Q: Which surface of the target, a bacterial DUF385 domain-containing protein, does this antibody Fv cover?
The target: MVLDIKSPSSFITKVSTISRKSNELRTVKLRVVYKDGFFYLTRRNKDSSWYKNLLKNQYAEIEINNNLLKGEASEMLDEKEKLEISKIKFADERSYEQRFGFRLGIREKIK
The starting design: VH: QVQLVQSGAEVKKPGASVKVSCETSGYKFDYESISWVRQAPGHGLEWMGWINLKNGVTNYAQKLQGRVTMTTDTSTSTAYMELRSLRSDDTAVYYCARVSFGPQYFHYWGQGTLVTVSS VL: DIQMTQSPSSVSASVGDRVTITCRASQGIGFSLAWFQHKPGKAPKLLIYAGDDLESGVPSRFSGSGSGTDFTLTISSLQPEDFATYYCQQSKDGRYTFGQGTRLEIK

In silico complex, binder last:
Amino acid sequence: MVLDIKSPSSFITKVSTISRKSNELRTVKLRVVYKDGFFYLTRRNKDSSWYKNLLKNQYAEIEINNNLLKGEASEMLDEKEKLEISKIKFADERSYEQRFGFRLGIREKIK
Amino acid sequence: QVQLVQSGAEVKKPGASVKVSCETSGYKFDYESISWVRQAPGHGLEWMGWINLKNGVTNYAQKLQGRVTMTTDTSTSTAYMELRSLRSDDTAVYYCARVSFGPQYFHYWGQGTLVTVSS
Amino acid sequence: DIQMTQSPSSVSASVGDRVTITCRASQGIGFSLAWFQHKPGKAPKLLIYAGDDLESGVPSRFSGSGSGTDFTLTISSLQPEDFATYYCQQSKDGRYTFGQGTRLEIK
């Protein structure tokens, strides 16, 4: 899939995960990182609903340039990858701390 | 409650430098960044850059790269902005503000510091 | 850096009017946009963040919309305290750019 997005970049967009409680899609706005065909969803800890949802069900949707894309998220386990993504995300204390997160691989455009 | 208190007004000649301070208080032991924003008379807001108070990492606006230096003193939670090689069009009110990554950020601005550059 | 262009440069309006201000980014920024109100002698005040989220304590007559490159601030019924200059601000890639501002004046 070819996306008209600079690599790397960081921006706020809509991400939807499957609620572990209701089994319905739940949408939040997150600052995401795009790098070399993958989207990265990160945060300082694992306590948020969307993080817990992705641990149970790796399905995610992301809105890009008025397109809705779907894919599969994989939890990042490599410490160097986590730090690299934090450095791209936003330049504050978070960009120089390792963060927990998922790498989202896109499977297809929905709309 | 969060406070950002800036140093007082300054009058400078072209070619000089100015250093404005921004002392922060009233929040927990958290990490944060301070942005600097200026407004020249008759002009809009211009973002100058930010500095992270914990680690001193900076990011500067492209137009000001090479003329601006931002520093911090972690023992006093104070950020500094130095602008060098001043010109008359650097006359402005200079603000410090918290960088917002959520609804708690961008609430807090310093009172502003007038810097006048004149011959 | 990403350029932000506001339109119009100024608006003359009366109390009770509906006002719309637009902001265009030179490249796609997703929802990485905020709106500020600025009055003379005061620090800027955040109104809207993440494109369309209303900041706590800001009246509901303010609303934001848009994504990508085209964004709108709407004031549904002007009040006397709303006469000010309004700025959009983008935050993509950890860098900020303000629009040039829109001055809202009493008619």

A: VL lies across the target's strands, at Ser9 to Lys14, Lys29, Arg31 and Glu63, while VH covers a loop from Ala91 to Tyr96. Numbering is sequential along each chain; binder residues are marked VH or VL, and unmarked ones are the target's. All structures and binding effects here are computed, not measured.

Q: Could glutamine in place of VL Asp93 boost predicted affinity?

A: No, it likely reduces it greatly. The aspartate, in CDR-L3, rests against Ser9 and hydrogen-bonds to the backbone of Ser10. Glutamine yields no reliable model of the complex, perhaps because it is too long for this close approach.

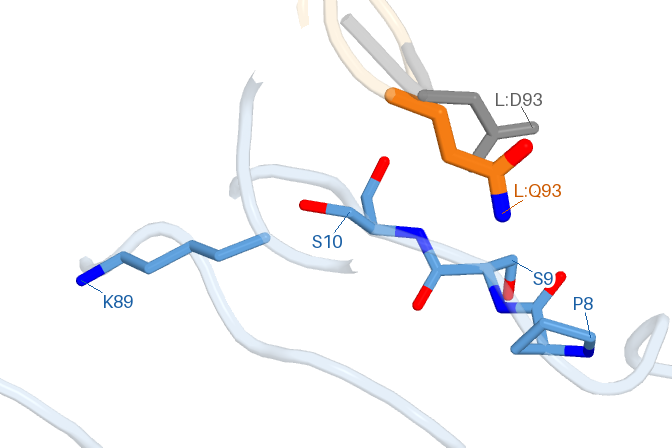
Glutamine in place of VL Asp93, overlaid on the earlier pose near Ser9 and Ser10, with the old side chain gray, the new orange and target residues blue. In every panel, a dashed line is a polar contact in that particular model; some don't hold up in repeat predictions, and the text doesn't count them.

Q: Is a candidate with tyrosine in place of VL Phe31 and asparagine in place of VL Gly94 predicted to bind worse?

A: No, better. In CDR-L1, tyrosine keeps phenylalanine's backbone pairing with Ile12 and its contacts with Thr13, Lys14, Lys29 and Glu63, adding a hydrogen bond to Glu63. Where glycine made no lasting contact, asparagine bonds to the backbone of Ile88 and Lys89 and meets Phe90 and Ala91. VH Val57 leaves Tyr96. Either replacement could explain the gain, and both carry forward.

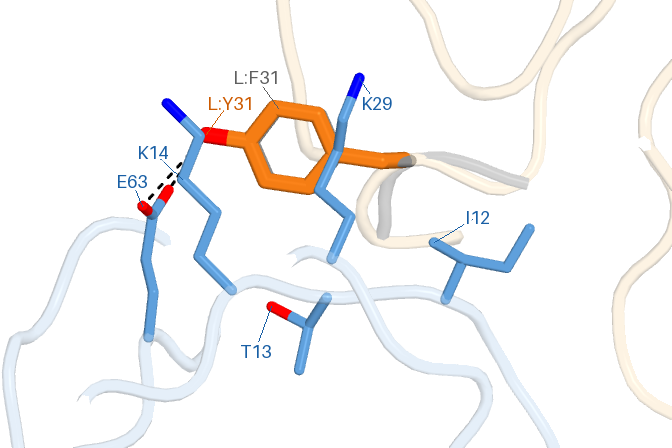
Tyrosine in place of VL Phe31, with Ile12, Lys14, Lys29 and Glu63.

Q: Would you expect methionine in place of VH Ser33, glutamine in place of VL Tyr31 and tyrosine in place of VL Ser32 to destabilise the complex?

A: Yes, it is likely severely destabilised, with no dependable pose. VH Ser33 only grazes Asp92, but the VL changes remove a well-seated ring and put bulk where serine bonds to the Ile12 backbone. Their effects cannot be separated.

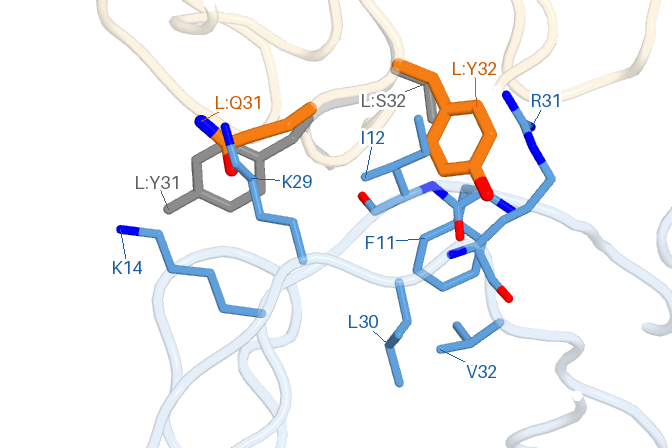
Glutamine in place of VL Tyr31 and tyrosine in place of VL Ser32, overlaid on the earlier pose near Ile12, Lys29 and Arg31.

Q: In the model, does lysine in place of VH Tyr31 tighten or loosen the complex?

A: It tightens it and is kept. Tyrosine in CDR-H1 leans on Glu93; lysine does too, and adds a backbone-to-backbone hydrogen bond. Positive charge may suit this acidic loop, though no salt bridge appears. VH Lys54 gains contact with Tyr96, while VH Asn52 eases off Asp92 and VL Asn94 off Phe90.

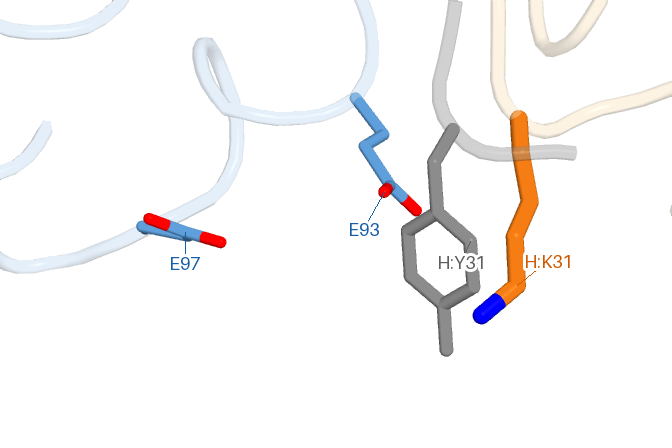
Lysine in place of VH Tyr31, with Glu93 and Glu97.

Q: With asparagine in place of VH Ser100 and aspartate in place of VL Tyr31, is predicted binding worse than for the best design so far?

A: Yes, far worse, and no credible pose emerges. The serine hardly reaches Arg94, whereas the tyrosine covers a broad patch. Aspartate gives up that ring and could repel Glu63, making it the likelier, though unproven, cause.

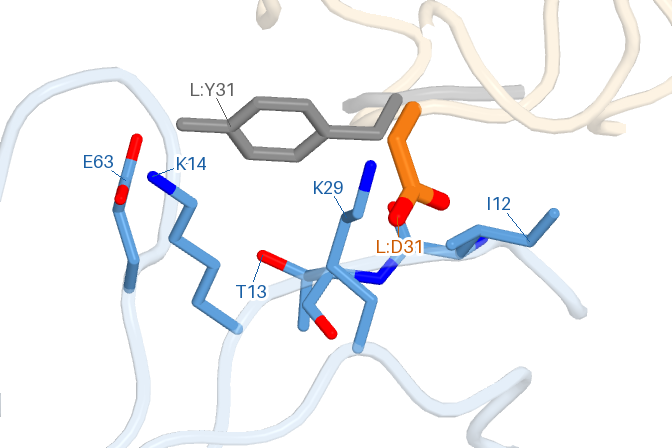
Aspartate in place of VL Tyr31, overlaid on the earlier pose near Ile12, Lys14 and Glu63.

Q: Could leucine in place of VH Glu32 boost predicted affinity?

A: No, binding likely stays level. Glutamate skims Asp92 and leucine skims Glu93, so this position seems too peripheral for its charge to matter. Glutamate stays.

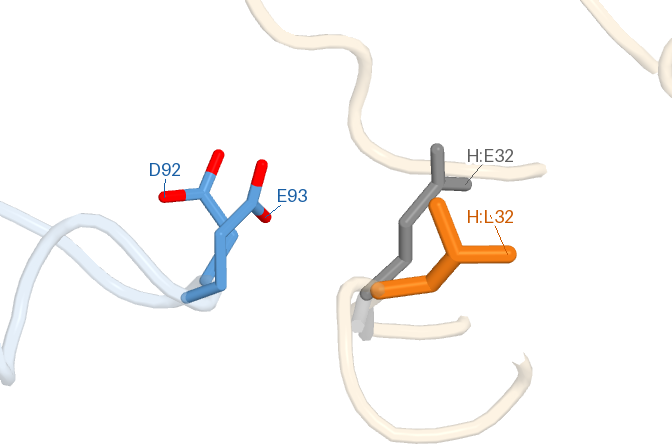
Leucine in place of VH Glu32, with Asp92 and Glu93.

Q: Is a candidate with tryptophan in place of VH Phe101 and glutamine in place of VL Asp93 predicted to bind worse?

A: Yes, much worse, without a trustworthy pose. The phenylalanine, in CDR-H3, lies against Arg94, and the aspartate by now also forms a salt bridge with Lys6. This glutamine was already damaging alone, so little can be inferred about tryptophan.

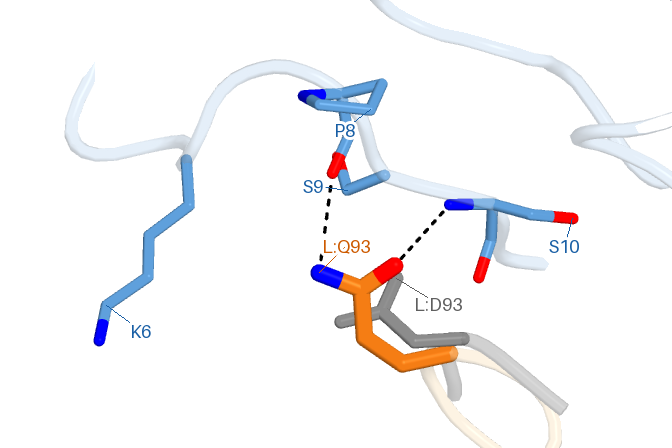
Glutamine in place of VL Asp93, with Lys6, Ser9 and Ser10.

Q: Would you expect arginine in place of VH Asn55, tyrosine in place of VL Asp52 and glutamine in place of VL Asn94 to destabilise the complex?

A: Yes, it is likely destabilised. Arginine trades a hydrogen bond to Tyr96 for a salt bridge with Glu93, and VH Lys54 moves from Tyr96 to Glu93. Glutamine extends asparagine's Ile88 backbone bonding to Lys87, Phe90 and Ala91. Tyrosine, however, merely touches Lys29, where aspartate formed a salt bridge. That loss may outweigh the gains, but no candidate isolates it.

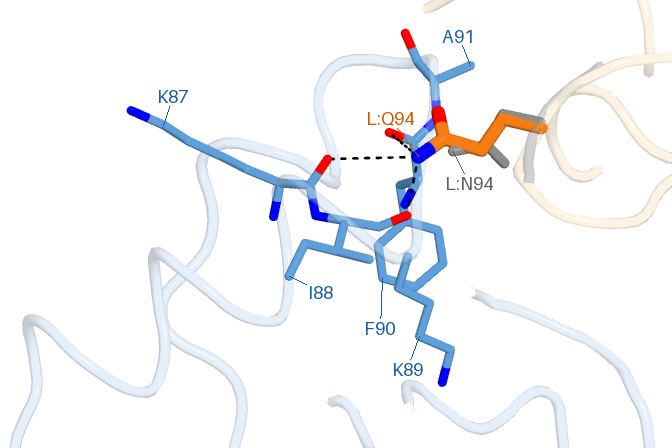
Glutamine in place of VL Asn94, with Lys87 through Ala91.

Q: In the model, does methionine in place of VL Ser32 tighten or loosen the complex?

A: It loosens it drastically, leaving no convincing pose. Serine bonds to the Ile12 backbone; methionine lacks its hydroxyl and probably crowds the strand.

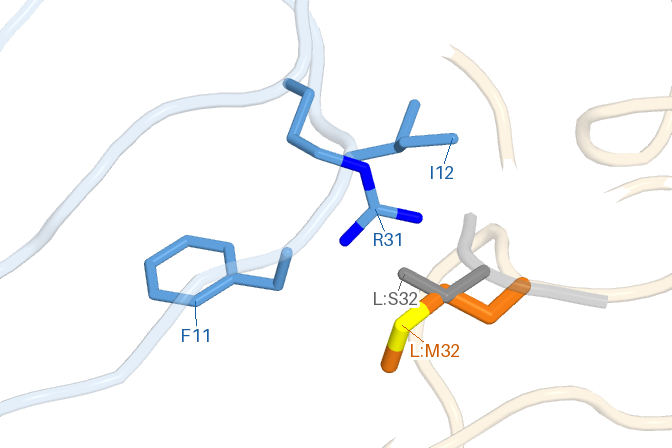
Methionine in place of VL Ser32, with Phe11, Ile12 and Arg31.

Q: With tryptophan in place of VL Asp53 and leucine in place of VL Asp93, is predicted binding worse than for the best design so far?

A: Yes, far worse, and the binder cannot be placed reliably. VL Asp53, in CDR-L2, pairs with Lys29, while VL Asp93 engages Lys6 and the Ser10 backbone. Hydrophobic side chains cannot supply those polar interactions, so either replacement could be responsible.

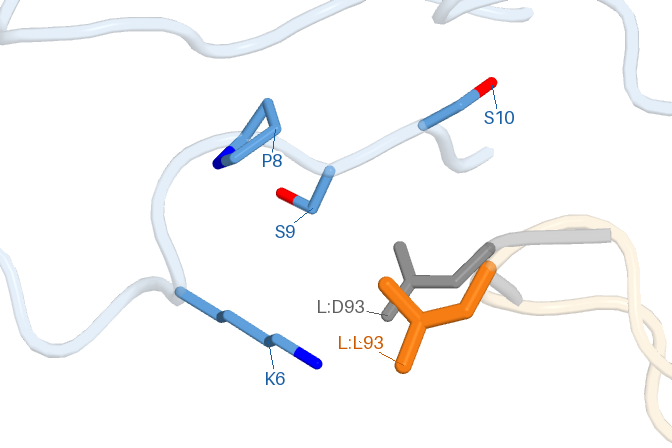
Leucine in place of VL Asp93, with Lys6, Ser9 and Ser10.

Q: Could lysine in place of VL Ser91 and aspartate in place of VL Asn94 boost predicted affinity?

A: No, they likely cut it sharply, and the pose becomes uncertain. Serine hydrogen-bonds to Arg31, which could repel lysine. Aspartate lacks the amide donor that asparagine presumably offers the Ile88 backbone. Both may contribute.

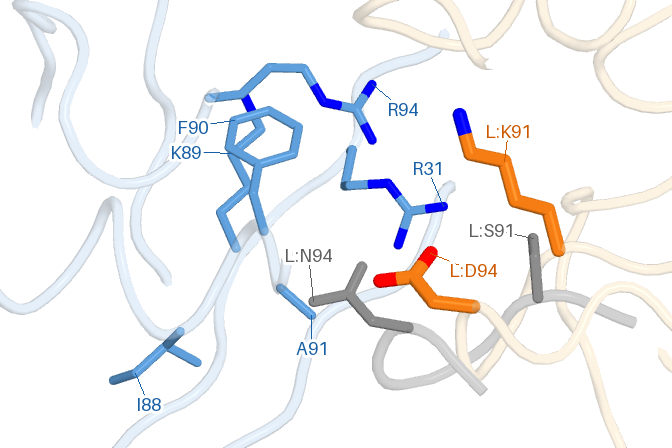
Lysine in place of VL Ser91 and aspartate in place of VL Asn94, with Arg31, Ile88 and Ala91.

Q: Is a candidate with alanine in place of VL Ser32 and asparagine in place of VL Asp93 predicted to bind worse?

A: Yes, much worse. Alanine touches Ile12 but loses serine's hydrogen bond. Asparagine keeps the Ser9 and Ser10 contacts without the Lys6 salt bridge. The binder shifts: VH Tyr105 reaches Ile12 and VL Asn94 reaches Phe90, but VH loses contacts with Ala91 and Glu93. Alanine adds no bulk, so the missing hydroxyl may matter, though this pair cannot prove it.

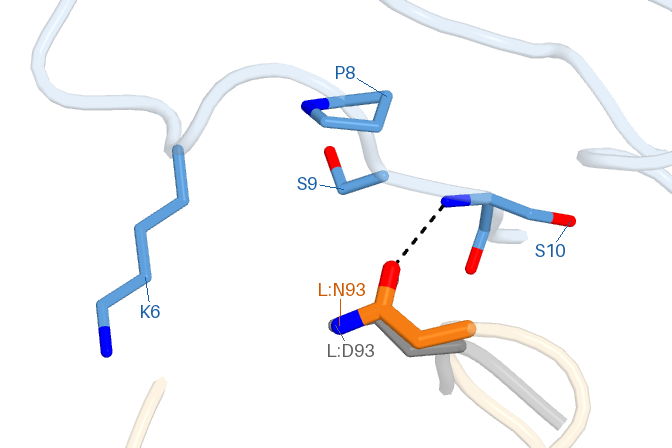
Asparagine in place of VL Asp93, with Lys6, Ser9 and Ser10.

Q: Would you expect leucine in place of VH Glu32, aspartate in place of VH Gly102 and histidine in place of VH Gln104 to destabilise the complex?

A: No, stability likely stays the same, and none is kept. Leucine remains marginal, and histidine, like glutamine, finds no lasting partner. Unlike glycine, aspartate makes a backbone hydrogen bond with Arg94, but VH Phe101 loses its contact there, perhaps cancelling the gain.

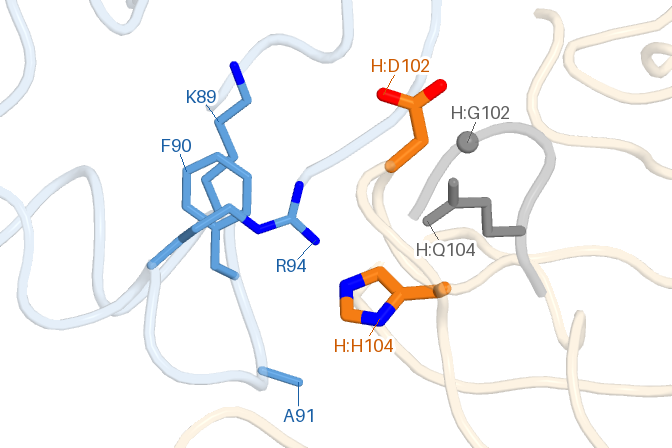
Aspartate in place of VH Gly102 and histidine in place of VH Gln104, with the old binder overlaid on the new pose near Lys89 and Arg94.

Q: In the model, do glutamine in place of VL Ala50 and serine in place of VL Asn94 tighten or loosen the complex?

A: They loosen it greatly, and no dependable pose remains. Alanine nestles against Ile12 and Lys29, bonding to Lys29 through its backbone, so glutamine may not fit. Serine may also fall short of the Ile88 backbone that asparagine reaches.

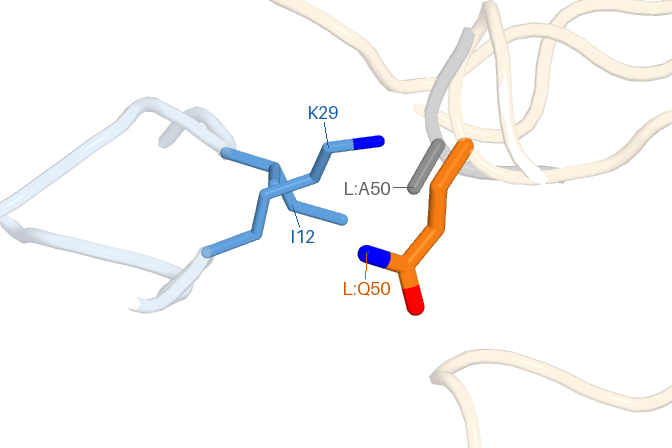
Glutamine in place of VL Ala50, with Ile12 and Lys29.

Q: With glutamine in place of VH Val99, aspartate in place of VH Gly102 and asparagine in place of VL Asp93, is predicted binding worse than for the best design so far?

A: No, it is better, and all three are kept. Glutamine, like valine, makes no lasting contact. Where glycine had no partner, aspartate forms a salt bridge with Lys89. Asparagine gives up Lys6 but holds Ser9 and Ser10. The binder shifts, losing VH bonds to the Ala91 backbone and VH Lys31's contact with Glu93, while VH Asn52 and VH Asn55 bond to Asp92, and the latter also to Arg94. No replacement earns sole credit, but asparagine's tolerance here points to alanine in place of VL Ser32 as the likelier earlier problem.

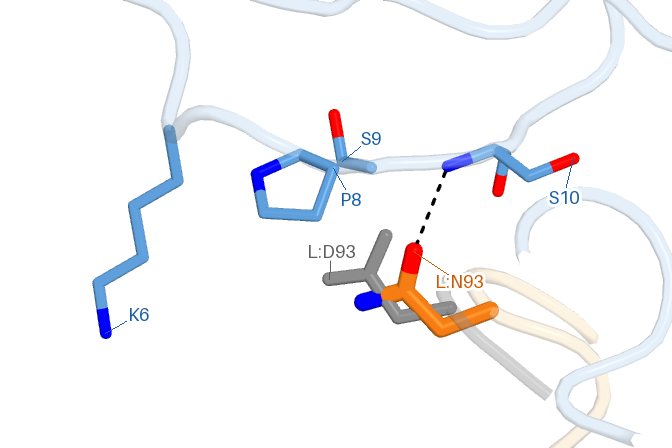
Asparagine in place of VL Asp93, with Lys6, Pro8, Ser9 and Ser10.

Q: Which design is best overall?

A: That last candidate, predicted to bind far better than the start, with a confidently modelled interface. It carries VH Lys31, Gln99 and Asp102, and VL Tyr31, Asn93 and Asn94.
Its sequence: VH: QVQLVQSGAEVKKPGASVKVSCETSGYKFDKESISWVRQAPGHGLEWMGWINLKNGVTNYAQKLQGRVTMTTDTSTSTAYMELRSLRSDDTAVYYCARQSFDPQYFHYWGQGTLVTVSS VL: DIQMTQSPSSVSASVGDRVTITCRASQGIGYSLAWFQHKPGKAPKLLIYAGDDLESGVPSRFSGSGSGTDFTLTISSLQPEDFATYYCQQSKNNRYTFGQGTRLEIK

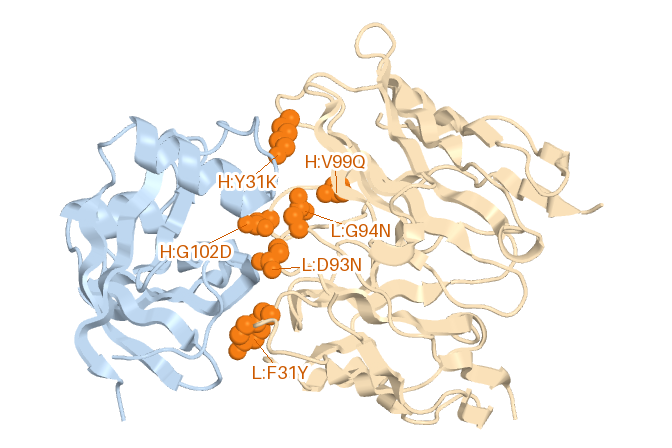
The whole final complex, target pale blue and binder pale orange, with changed side chains as orange spheres.

Q: What does this target want from a binder?

A: Along the target's strands, the predictions favor an aromatic at VL 31, preferably tyrosine to reach Glu63, serine at VL 32 for the Ile12 backbone, and short, polar aspartate or asparagine at VL 93 for Ser10. They support keeping small VL Ala50 and acidic VL Asp52 and Asp53 around Lys29, and VL Ser91 beside Arg31.

Around the loop, they favor lysine at VH 31, finally resting against Glu97, and asparagines at VH 52 and 55 for Asp92. VL Asn94 suits the exposed backbone near Phe90, and VH Asp102 suits Lys89, though neither is tested alone.

The clearest things to avoid are methionine at VL 32 and glutamine at VL 93. Combined replacements also warn against bulk at VL 50, positive charge facing Arg31, and losing the ring at VL 31 or the acids facing Lys29.